The target is an amino acid racemase from Rhodobacterales.

Target sequence: MNTPRPIGILGGMGPEATVLMMQRIISCTPAARDQDHIQLLVDSNPQVPSRIDHLIRRTGPDPAPVLAGMAQQLETMGARALVMPCNTAHFYAPAITAACGIPLISMIEVVPDAIKASGLPVRKVGILASPAVRMTGIYDAPARSRGLAPLYCADEDEVLDLIQTIKAEGVTDASRQRLALLAAGLQAEGAECLVTACTEFSLLFDGLEADIPAFDALNETCRAVVDFAMQDLRTG

Starting nanobody, numbered sequentially along the chain: EVQLVESGGGLVQPGRSLTLSCAASGFTFSGHYTGWYRQAPGKQRELVAAIRGGRTYYADSVKGRFTISRDNAKNSIYLQMNSLRPEDTALYYCAAFIYKESRAYWGQGTQVTVSS

A model of the two together, with the target as the first chain:
Amino acid sequence: MNTPRPIGILGGMGPEATVLMMQRIISCTPAARDQDHIQLLVDSNPQVPSRIDHLIRRTGPDPAPVLAGMAQQLETMGARALVMPCNTAHFYAPAITAACGIPLISMIEVVPDAIKASGLPVRKVGILASPAVRMTGIYDAPARSRGLAPLYCADEDEVLDLIQTIKAEGVTDASRQRLALLAAGLQAEGAECLVTACTEFSLLFDGLEADIPAFDALNETCRAVVDFAMQDLRTG
Amino acid sequence: EVQLVESGGGLVQPGRSLTLSCAASGFTFSGHYTGWYRQAPGKQRELVAAIRGGRTYYADSVKGRFTISRDNAKNSIYLQMNSLRPEDTALYYCAAFIYKESRAYWGQGTQVTVSS
């Protein structure tokens, strides 16, 4: 019996992002009936220690053992690959991949790959993300290994305030305009394409007013999940 | 199948004007990020002008001289190039970026040569 390969979601970081990833995987799946959809094995664990506390504030417990344990449990449940709807959590990817024998579909690898596969002649990539992404540098090596140069927003206070406003009020015309101004700033610094690399900005992606092409990290990751899950079914 | 076909290139004298056209089939320009790129010999392909909905973009080197427009009825985009300079000499490509696929589609290019 050929069915899509089950996917394990290391979730809860935050719980809303986990639900959004599930929704986007469903939306990306070519399906006529329920059985065409992918089995999602989800550990939505909001008790994973704060990545920001550990990485930036240098306090609190290490998330790595918890994430490794979640990975092992999802593999035991039958997951054939893992995915995380959290950009900053990818700092701990080595601990996750060491803990189990199934691959991690990594946002920080998938996004640079998608930019290269797009056929756009771009090098400078403007990353619309929490300042934690710049501070941890999780996109830097994966981007550079593919000939891409990441650029980050100069006004980190505006980025953080916008993220919190979207969390509190949801998507509004005002929040779309504020994101468009941040995008224009990256373009003025030489960005040739954009990436929305946090969940709050992913909510605005479809209506993003930008003068250059854009990619969404969540969407690209979900597309990679569907491609992996469907690999055995696409041989004709 | 997505296809983009450019036309309108040629040899022109400095200071003159030229209009490039690009017709699309297999998708509609409306709603997509579309535009014009150019590539001079030995250089990287660069964005010249783009249009999406009512918004337009121009590279600094062409701002005020070039105008991009879209005709939805003909499913075409245009690049009006005024006050042409030798530095504008390049192979000009029509492009469309389809967000649902995260993929750019390209025409074959049309040569613009600005020379006396």
């Amino acid at each position: 019996m050929n069915t899509p390969r089950p996917i394990g979601i290391l979730g809860g970081m935050g719980p809303e992002a986990t639900v959004l990833m599930m929704q986007r995987i469903i939306s990306c799946t070519p399906a006529a009936r329920d059985q065409d959809h992918i089995q999602l094995l989800v550990d939505s664990n909001p008790q994973v220690p704060s990545r920001i506390d550990h990485l930036i504030r240098r306090t609190g417990p290490d998330p790595a053992p918890v994430l490794a344990g979640m990975a092992q449990q999802l593999e035991t449940m039958g997951a054939r690959a893992l995915v995380m709807p959290c950009n900053t959590a990818h700092f701990y990817a080595p601990a996750i991949t060491a803990a189990c024998g199934i691959p991690l579909i990594s946002m920080i690898e998938v996004v640079p790959d998608a930019i290269k596969a797009s056929g756009l002649p771009v090098r400078k990539v403007g990353i619309l993300a929490s300042p934690a992404v710049r501070m941890t540098g999780i996109y830097d090596a994966p981007a550079r290994s593919r000939g891409l140069a990441p650029l980050y927003c100069a006004d980190e206070d505006e980025v953080l305030d916008l993220i919190q406003t979207i969390k509190a009020e949801g998507v509004t015309d005002a929040s779309r305009q504020r994101l468009a101004l941040l995008a224009a700033g990256l373009q003025a610094e030489g960005a040739e394409c954009l990436v929305t690399a946090c969940t709050e900005f992913s909510l605005l992606f479809d209506g993003l007013e930008a003068d250059i092409p854009a990619f969404d990290a969540l969407n690209e990751t979900c597309r990679a999940v569907v491609d992996f899950a469907m690999q055995d079914l696409r041989t004709g | 199948e997505v296809q983009l076909v450019e036309s309108g290139g040629g040899l022109v004298q400095p200071g003159r004007s030229l209009t490039l056209s690009c017709a699309a089939s297999g998708f509609t320009f409306s709603g997509h990020y579309t535009g014009w790129y150019r590539q001079a010999p030995g250089k990287q392909r660069e964005l010249v002008a783009a249009i999406r909905g009512g918004r337009t973009y121009y590279a600094d080197s062409v701002k005020g001289r070039f105008t991009i427009s879209r005709d939805n009825a003909k499913n075409s985009i245009y690049l009006q190039m005024n006050s042409l300079r030798p530095e504008d000499t390049a192979l000009y490509y029509c492009a469309a970026f389809i967000y649902k696929e995260s993929r750019a589609y390209w025409g074959q290019g049309t040569q613009v040569t600005v020379s006396s």

Every structure described here, and every gain, loss or tie, is a computed estimate rather than a measurement.

The first step mutates the nanobody's Ser102 to Arg. This CDR3 serine lies against target Phe215 and hydrogen bonds to target Glu220 and Arg223. The variant ranks far worse, and the starting design remains the current lead. No reliable pose emerges, so it is only an inference that arginine is too large for the site.

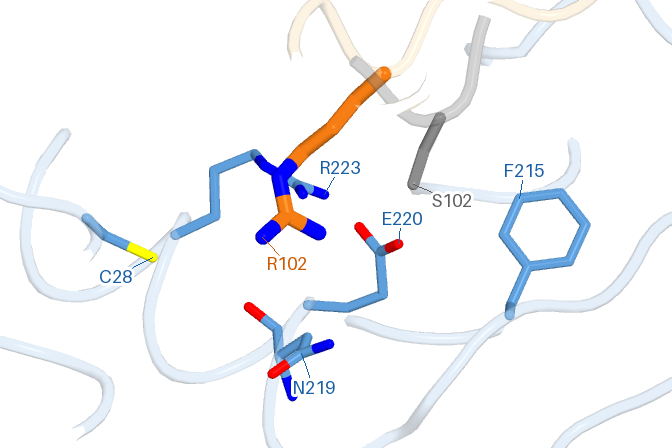
Ser102 to Arg, overlaid on the earlier pose near target Phe215, Glu220 and Arg223, with the old side chain gray, the new one orange and target residues blue. Only one of the repeated predictions is pictured each time, with dashes for its possible hydrogen bonds; some don't hold up in repeat predictions, and the text doesn't count them.

Next comes Tyr33 to Leu in CDR1. The tyrosine covers target Asp211, Ile212 and Pro213 and hydrogen bonds to the Asp211 backbone. The modelled interface improves greatly, and this variant becomes the current lead. Leucine touches the same residues without the hydrogen bond, which suggests that a compact nonpolar fit matters more here than that polar link.

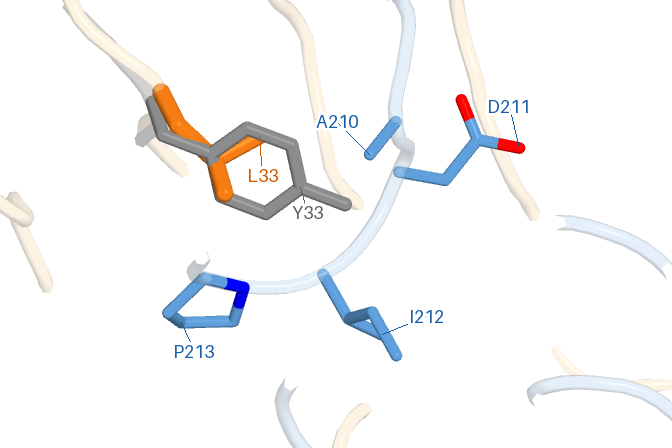
Tyr33 to Leu, beside target Asp211, Ile212 and Pro213.

Ala104 to Leu alters a CDR3 residue that meets target Leu120 and shares a backbone-to-backbone hydrogen bond with target Ser118. The mutation is expected to hurt badly and is dropped. Leucine still reaches Leu120, but the backbone bond disappears and, among other shifts, binder Phe97 loses contact with Leu120. The extra bulk probably pushes the two main chains apart.

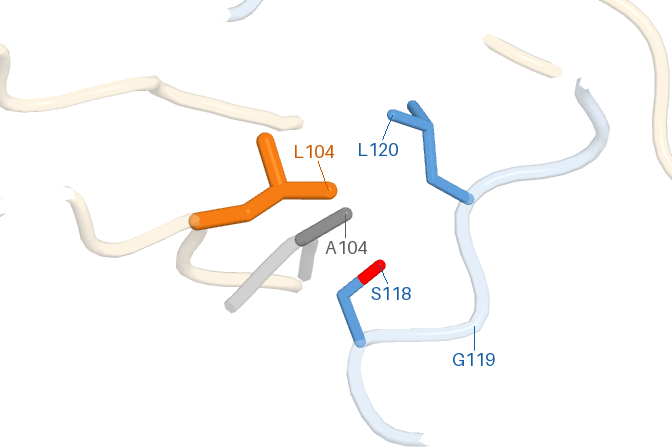
Ala104 to Leu, with target Ser118, Gly119 and Leu120.

In CDR2, Tyr57 to Glu replaces a ring that rests on target Asp211. This design ranks worse than the current lead and is set aside. The glutamate only grazes target Gln187, and the accompanying changes include loss of the salt bridge from binder Arg55 to target Glu209. A negative charge is plausibly unwelcome beside this acidic target loop.

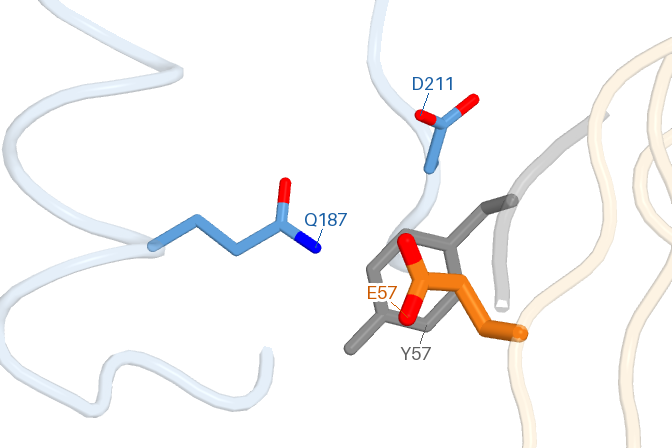
Tyr57 to Glu, near target Gln187 and Asp211.

The following step combines Tyr99 to Gln with Ser102 to Arg, both in CDR3. The tyrosine contacts target Phe205 and Ala214, and the serine contacts target Phe215, Glu220 and Arg223. The modelled interface deteriorates, so the pair is not kept. Gln99 hydrogen bonds to the Ala214 backbone, while Arg102 forms a salt bridge with Glu220 but sits close to the positive Arg223. This step alone cannot assign the loss to either mutation.

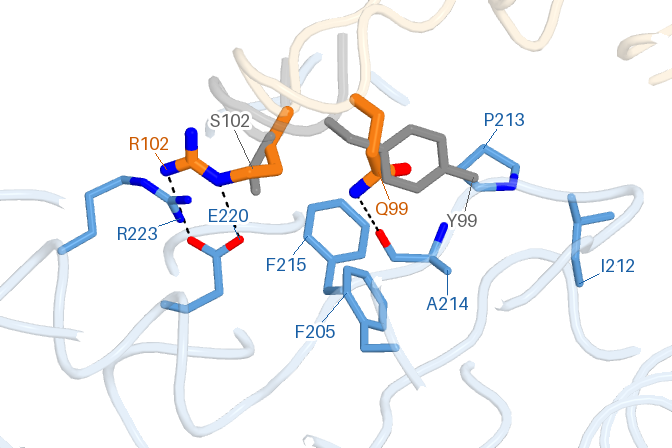
Tyr99 to Gln and Ser102 to Arg, with target Phe205, Ala214, Phe215, Glu220 and Arg223.

Ser102 to Arg is then made alone in the current lead, replacing the serine that bonds to target Glu220 and Arg223. It ranks far worse and is discarded. Arginine again pairs with Glu220 while approaching Arg223, and binder Lys100 loses its backbone hydrogen bond to Arg223. Crowding and repulsion probably outweigh the salt bridge, and arginine now looks responsible for the previous step's decline.

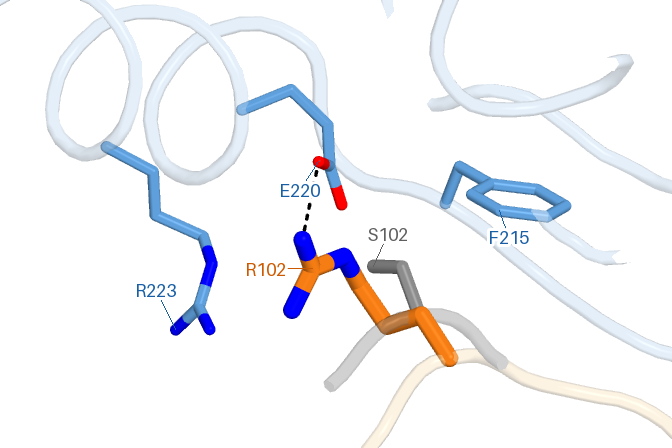
Ser102 to Arg, among target Phe215, Glu220 and Arg223.

Leu33 to Ser changes the CDR1 side chain that spans target Asp211, Ile212 and Pro213. The mutation is expected to hurt, and leucine stays. Serine makes only a glancing contact with Asp211, and seems too small and polar to cover the neighboring isoleucine and proline.

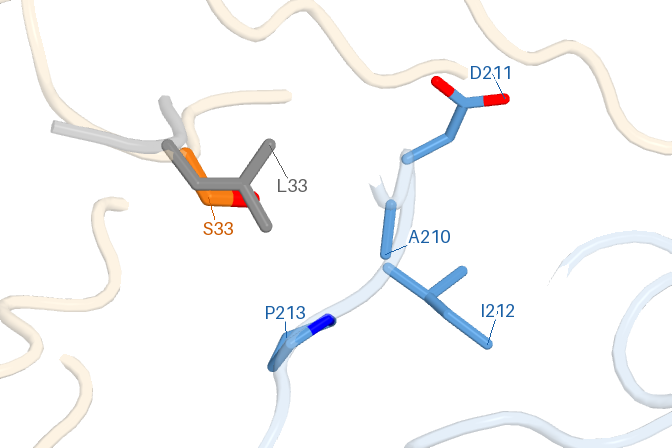
Leu33 to Ser, facing target Asp211, Ile212 and Pro213.

Arg103 to Lys exchanges a CDR3 residue that just brushes target Ser118. The ranking is essentially unchanged, and the current lead keeps its arginine. Lysine forms a hydrogen bond to the backbone of target Ala117 with no evident benefit. Either long, positive side chain appears acceptable at this lightly engaged position.

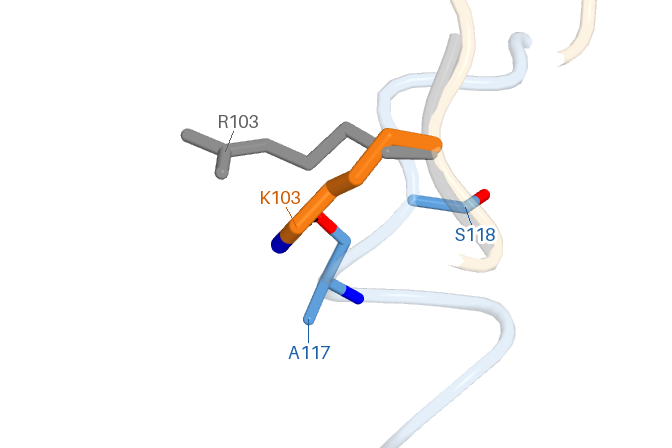
Arg103 to Lys, next to target Ala117 and Ser118.

With Ser102 to Tyr, a phenol takes the place of the small side chain that meets target Phe215, Glu220 and Arg223. The modelled interface deteriorates sharply, and serine is retained. The variant's placement is too uncertain for its contacts to be read. Tyrosine also has a hydroxyl, but presumably holds it too far out to reproduce serine's bonds.

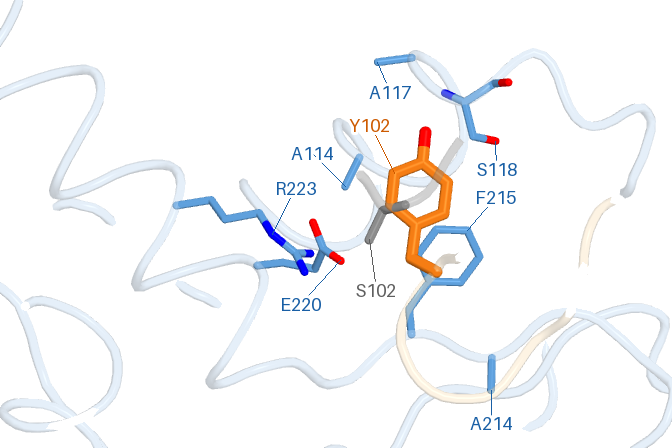
Ser102 to Tyr, with target residues including Phe215, Glu220 and Arg223.

Ser102 to Ile puts a branched hydrocarbon where serine touches target Phe215 and bonds to target Glu220 and Arg223. The result ranks far worse, leaving the current lead as it is. Again there is no dependable pose. Isoleucine cannot make side-chain hydrogen bonds and, like arginine and tyrosine, is larger than serine, so the site seems to favor a small polar residue.

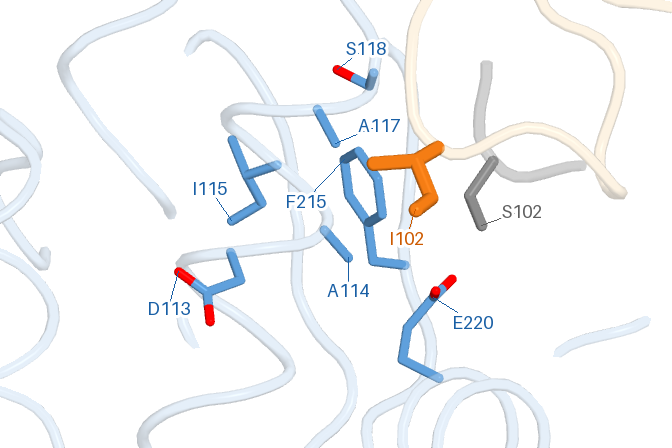
Ser102 to Ile, overlaid on the earlier pose near target Ala114, Ser118, Phe215 and Glu220.

Tyr99 to Gln is now made by itself, removing the ring that lies on target Phe205 and Ala214. The mutation is expected to help, and it joins Leu33 in the current lead. Glutamine keeps the Phe205 contact but not the one with Ala214, and binder Arg55 loses its salt bridge to target Glu209. These contacts do not explain the gain.

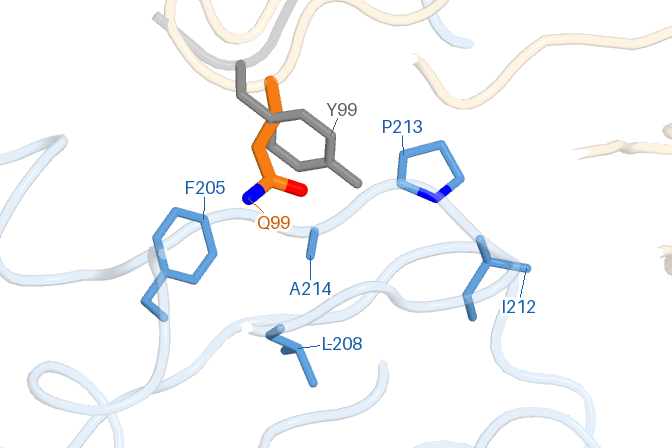
Tyr99 to Gln, near target Phe205, Leu208 and Ala214.

Back in CDR1, Leu33 to Trp places an indole where leucine covers target Asp211, Ile212 and Pro213. The variant ranks worse and goes no further. Tryptophan contacts Ile212 and Pro213 and, as tyrosine does, hydrogen bonds to the Asp211 backbone, while binder Tyr57 loses touch with target Gln187. Since serine and both aromatics trail leucine, a medium-sized aliphatic group appears to fit best.

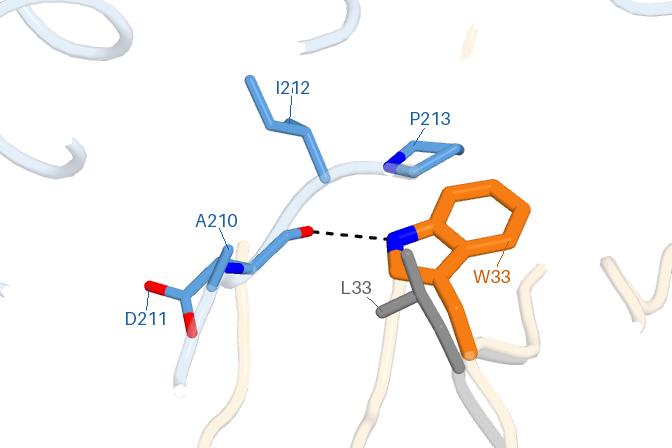
Leu33 to Trp, alongside target Asp211, Ile212 and Pro213.

Ala104 to Phe revisits the alanine that sits against target Leu120 and pairs its backbone with target Ser118. The modelled interface deteriorates severely, so alanine remains. The ring reaches target Leu120 and Pro213, but the Ser118 bond is lost, as is the bond from binder Trp106 to the backbone of target Gly119. Binder Phe97 again leaves Leu120. As with leucine, bulk likely prevents a close backbone approach.

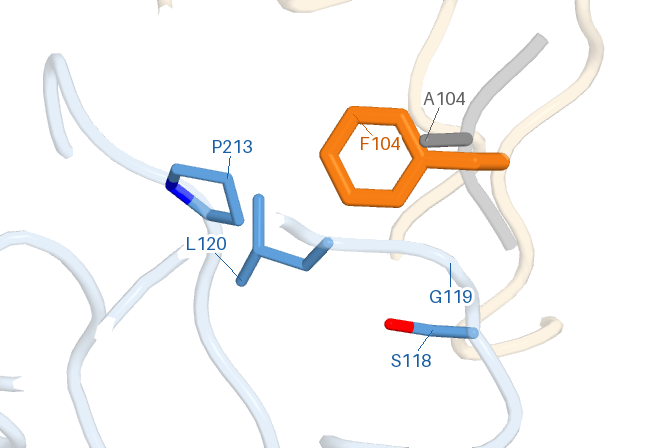
Ala104 to Phe, with target Ser118, Gly119, Leu120 and Pro213.

Another step pairs Tyr57 to Arg in CDR2 with Ile98 to Phe in CDR3. In the current lead the tyrosine leans on target Gln187, and the isoleucine has no consistent target contact. The double mutant ranks better, and both mutations are carried forward. Arg57 hydrogen bonds to the backbone of target Asp211, while Phe98 finds no steady partner on the target. Binder Arg55 now rests against Asp211, and binder Gln99 bonds to the backbones of target Phe205 and Leu208. Positive charge may suit the acidic loop, but neither mutation can be credited separately.

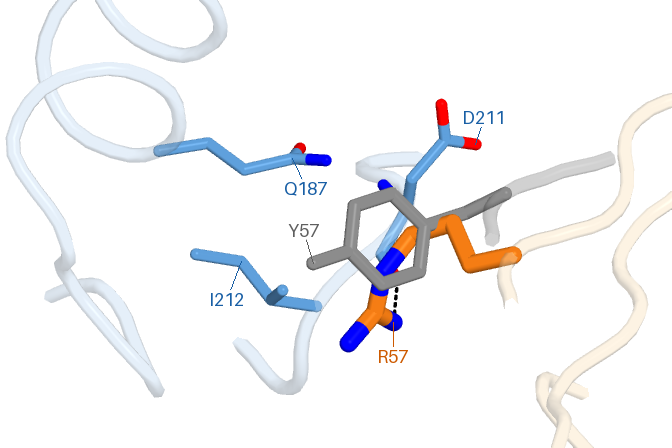
Tyr57 to Arg, near target Gln187, Asp211 and Ile212.

Phe97 to Ile changes a CDR3 ring that lies across target Leu120, Pro213 and Phe215. This is expected to hurt, and phenylalanine is kept. Isoleucine holds Leu120 and Pro213 but misses Phe215. Binder Ala104 loses its backbone bond to target Ser118, and binder Trp106 trades its contact with target Pro121 for Ser118 and Leu120. The ring's reach is probably needed to span this hydrophobic patch.

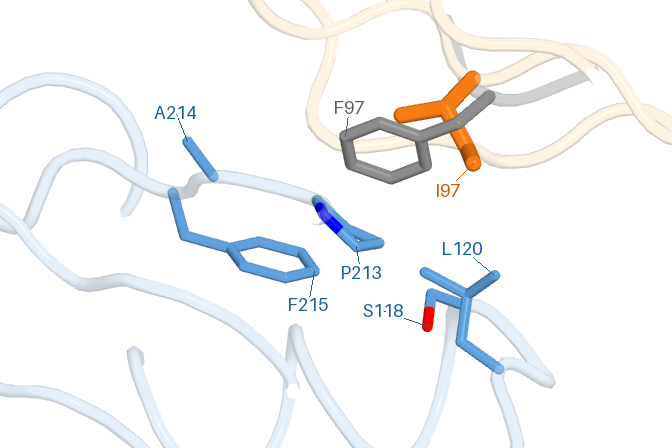
Phe97 to Ile, against target Leu120, Pro213 and Phe215.

The best design of the series carries Tyr33 to Leu, Tyr57 to Arg, Ile98 to Phe and Tyr99 to Gln. It ranks far better than the start, and its interface is predicted with confidence.

Final sequence: EVQLVESGGGLVQPGRSLTLSCAASGFTFSGHLTGWYRQAPGKQRELVAAIRGGRTRYADSVKGRFTISRDNAKNSIYLQMNSLRPEDTALYYCAAFFQKESRAYWGQGTQVTVSS

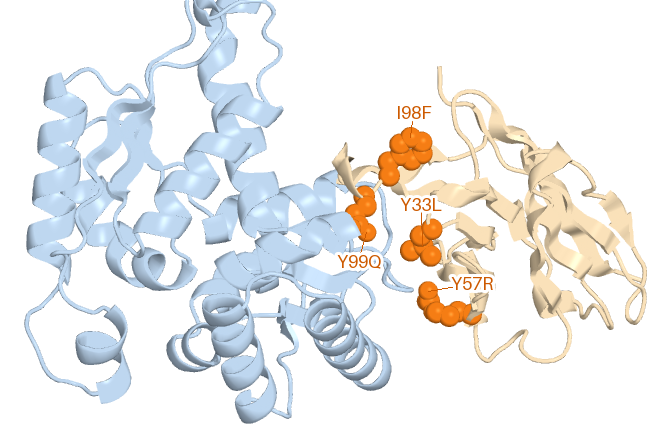
The whole final complex, with the target pale blue, the binder pale orange and side chains that differ from the start as orange spheres.

The predictions favor a binder that covers the target's nonpolar Leu120, Pro121, Ile212, Pro213 and Phe215 with closely fitted side chains. Among those compared, this means leucine at binder position 33 and phenylalanine at 97. Framework Tyr37 and Trp106, which are never varied, cover target Pro121. Small residues are preferred at binder Ser102, which bonds to target Glu220 and Arg223, and at binder Ala104, whose backbone pairs with target Ser118.

Along the target loop bearing Glu209 and Asp211, the favored design presents CDR2 arginines at 52, 55 and 57, although Arg57 is tested only together with Phe98. Glutamine is preferred to tyrosine at binder position 99, and 103 accepts arginine or lysine. The changes to avoid in the binder are added bulk at 102 or 104, an acidic residue at 57, a very small or aromatic residue at 33, and a shorter aliphatic group at 97.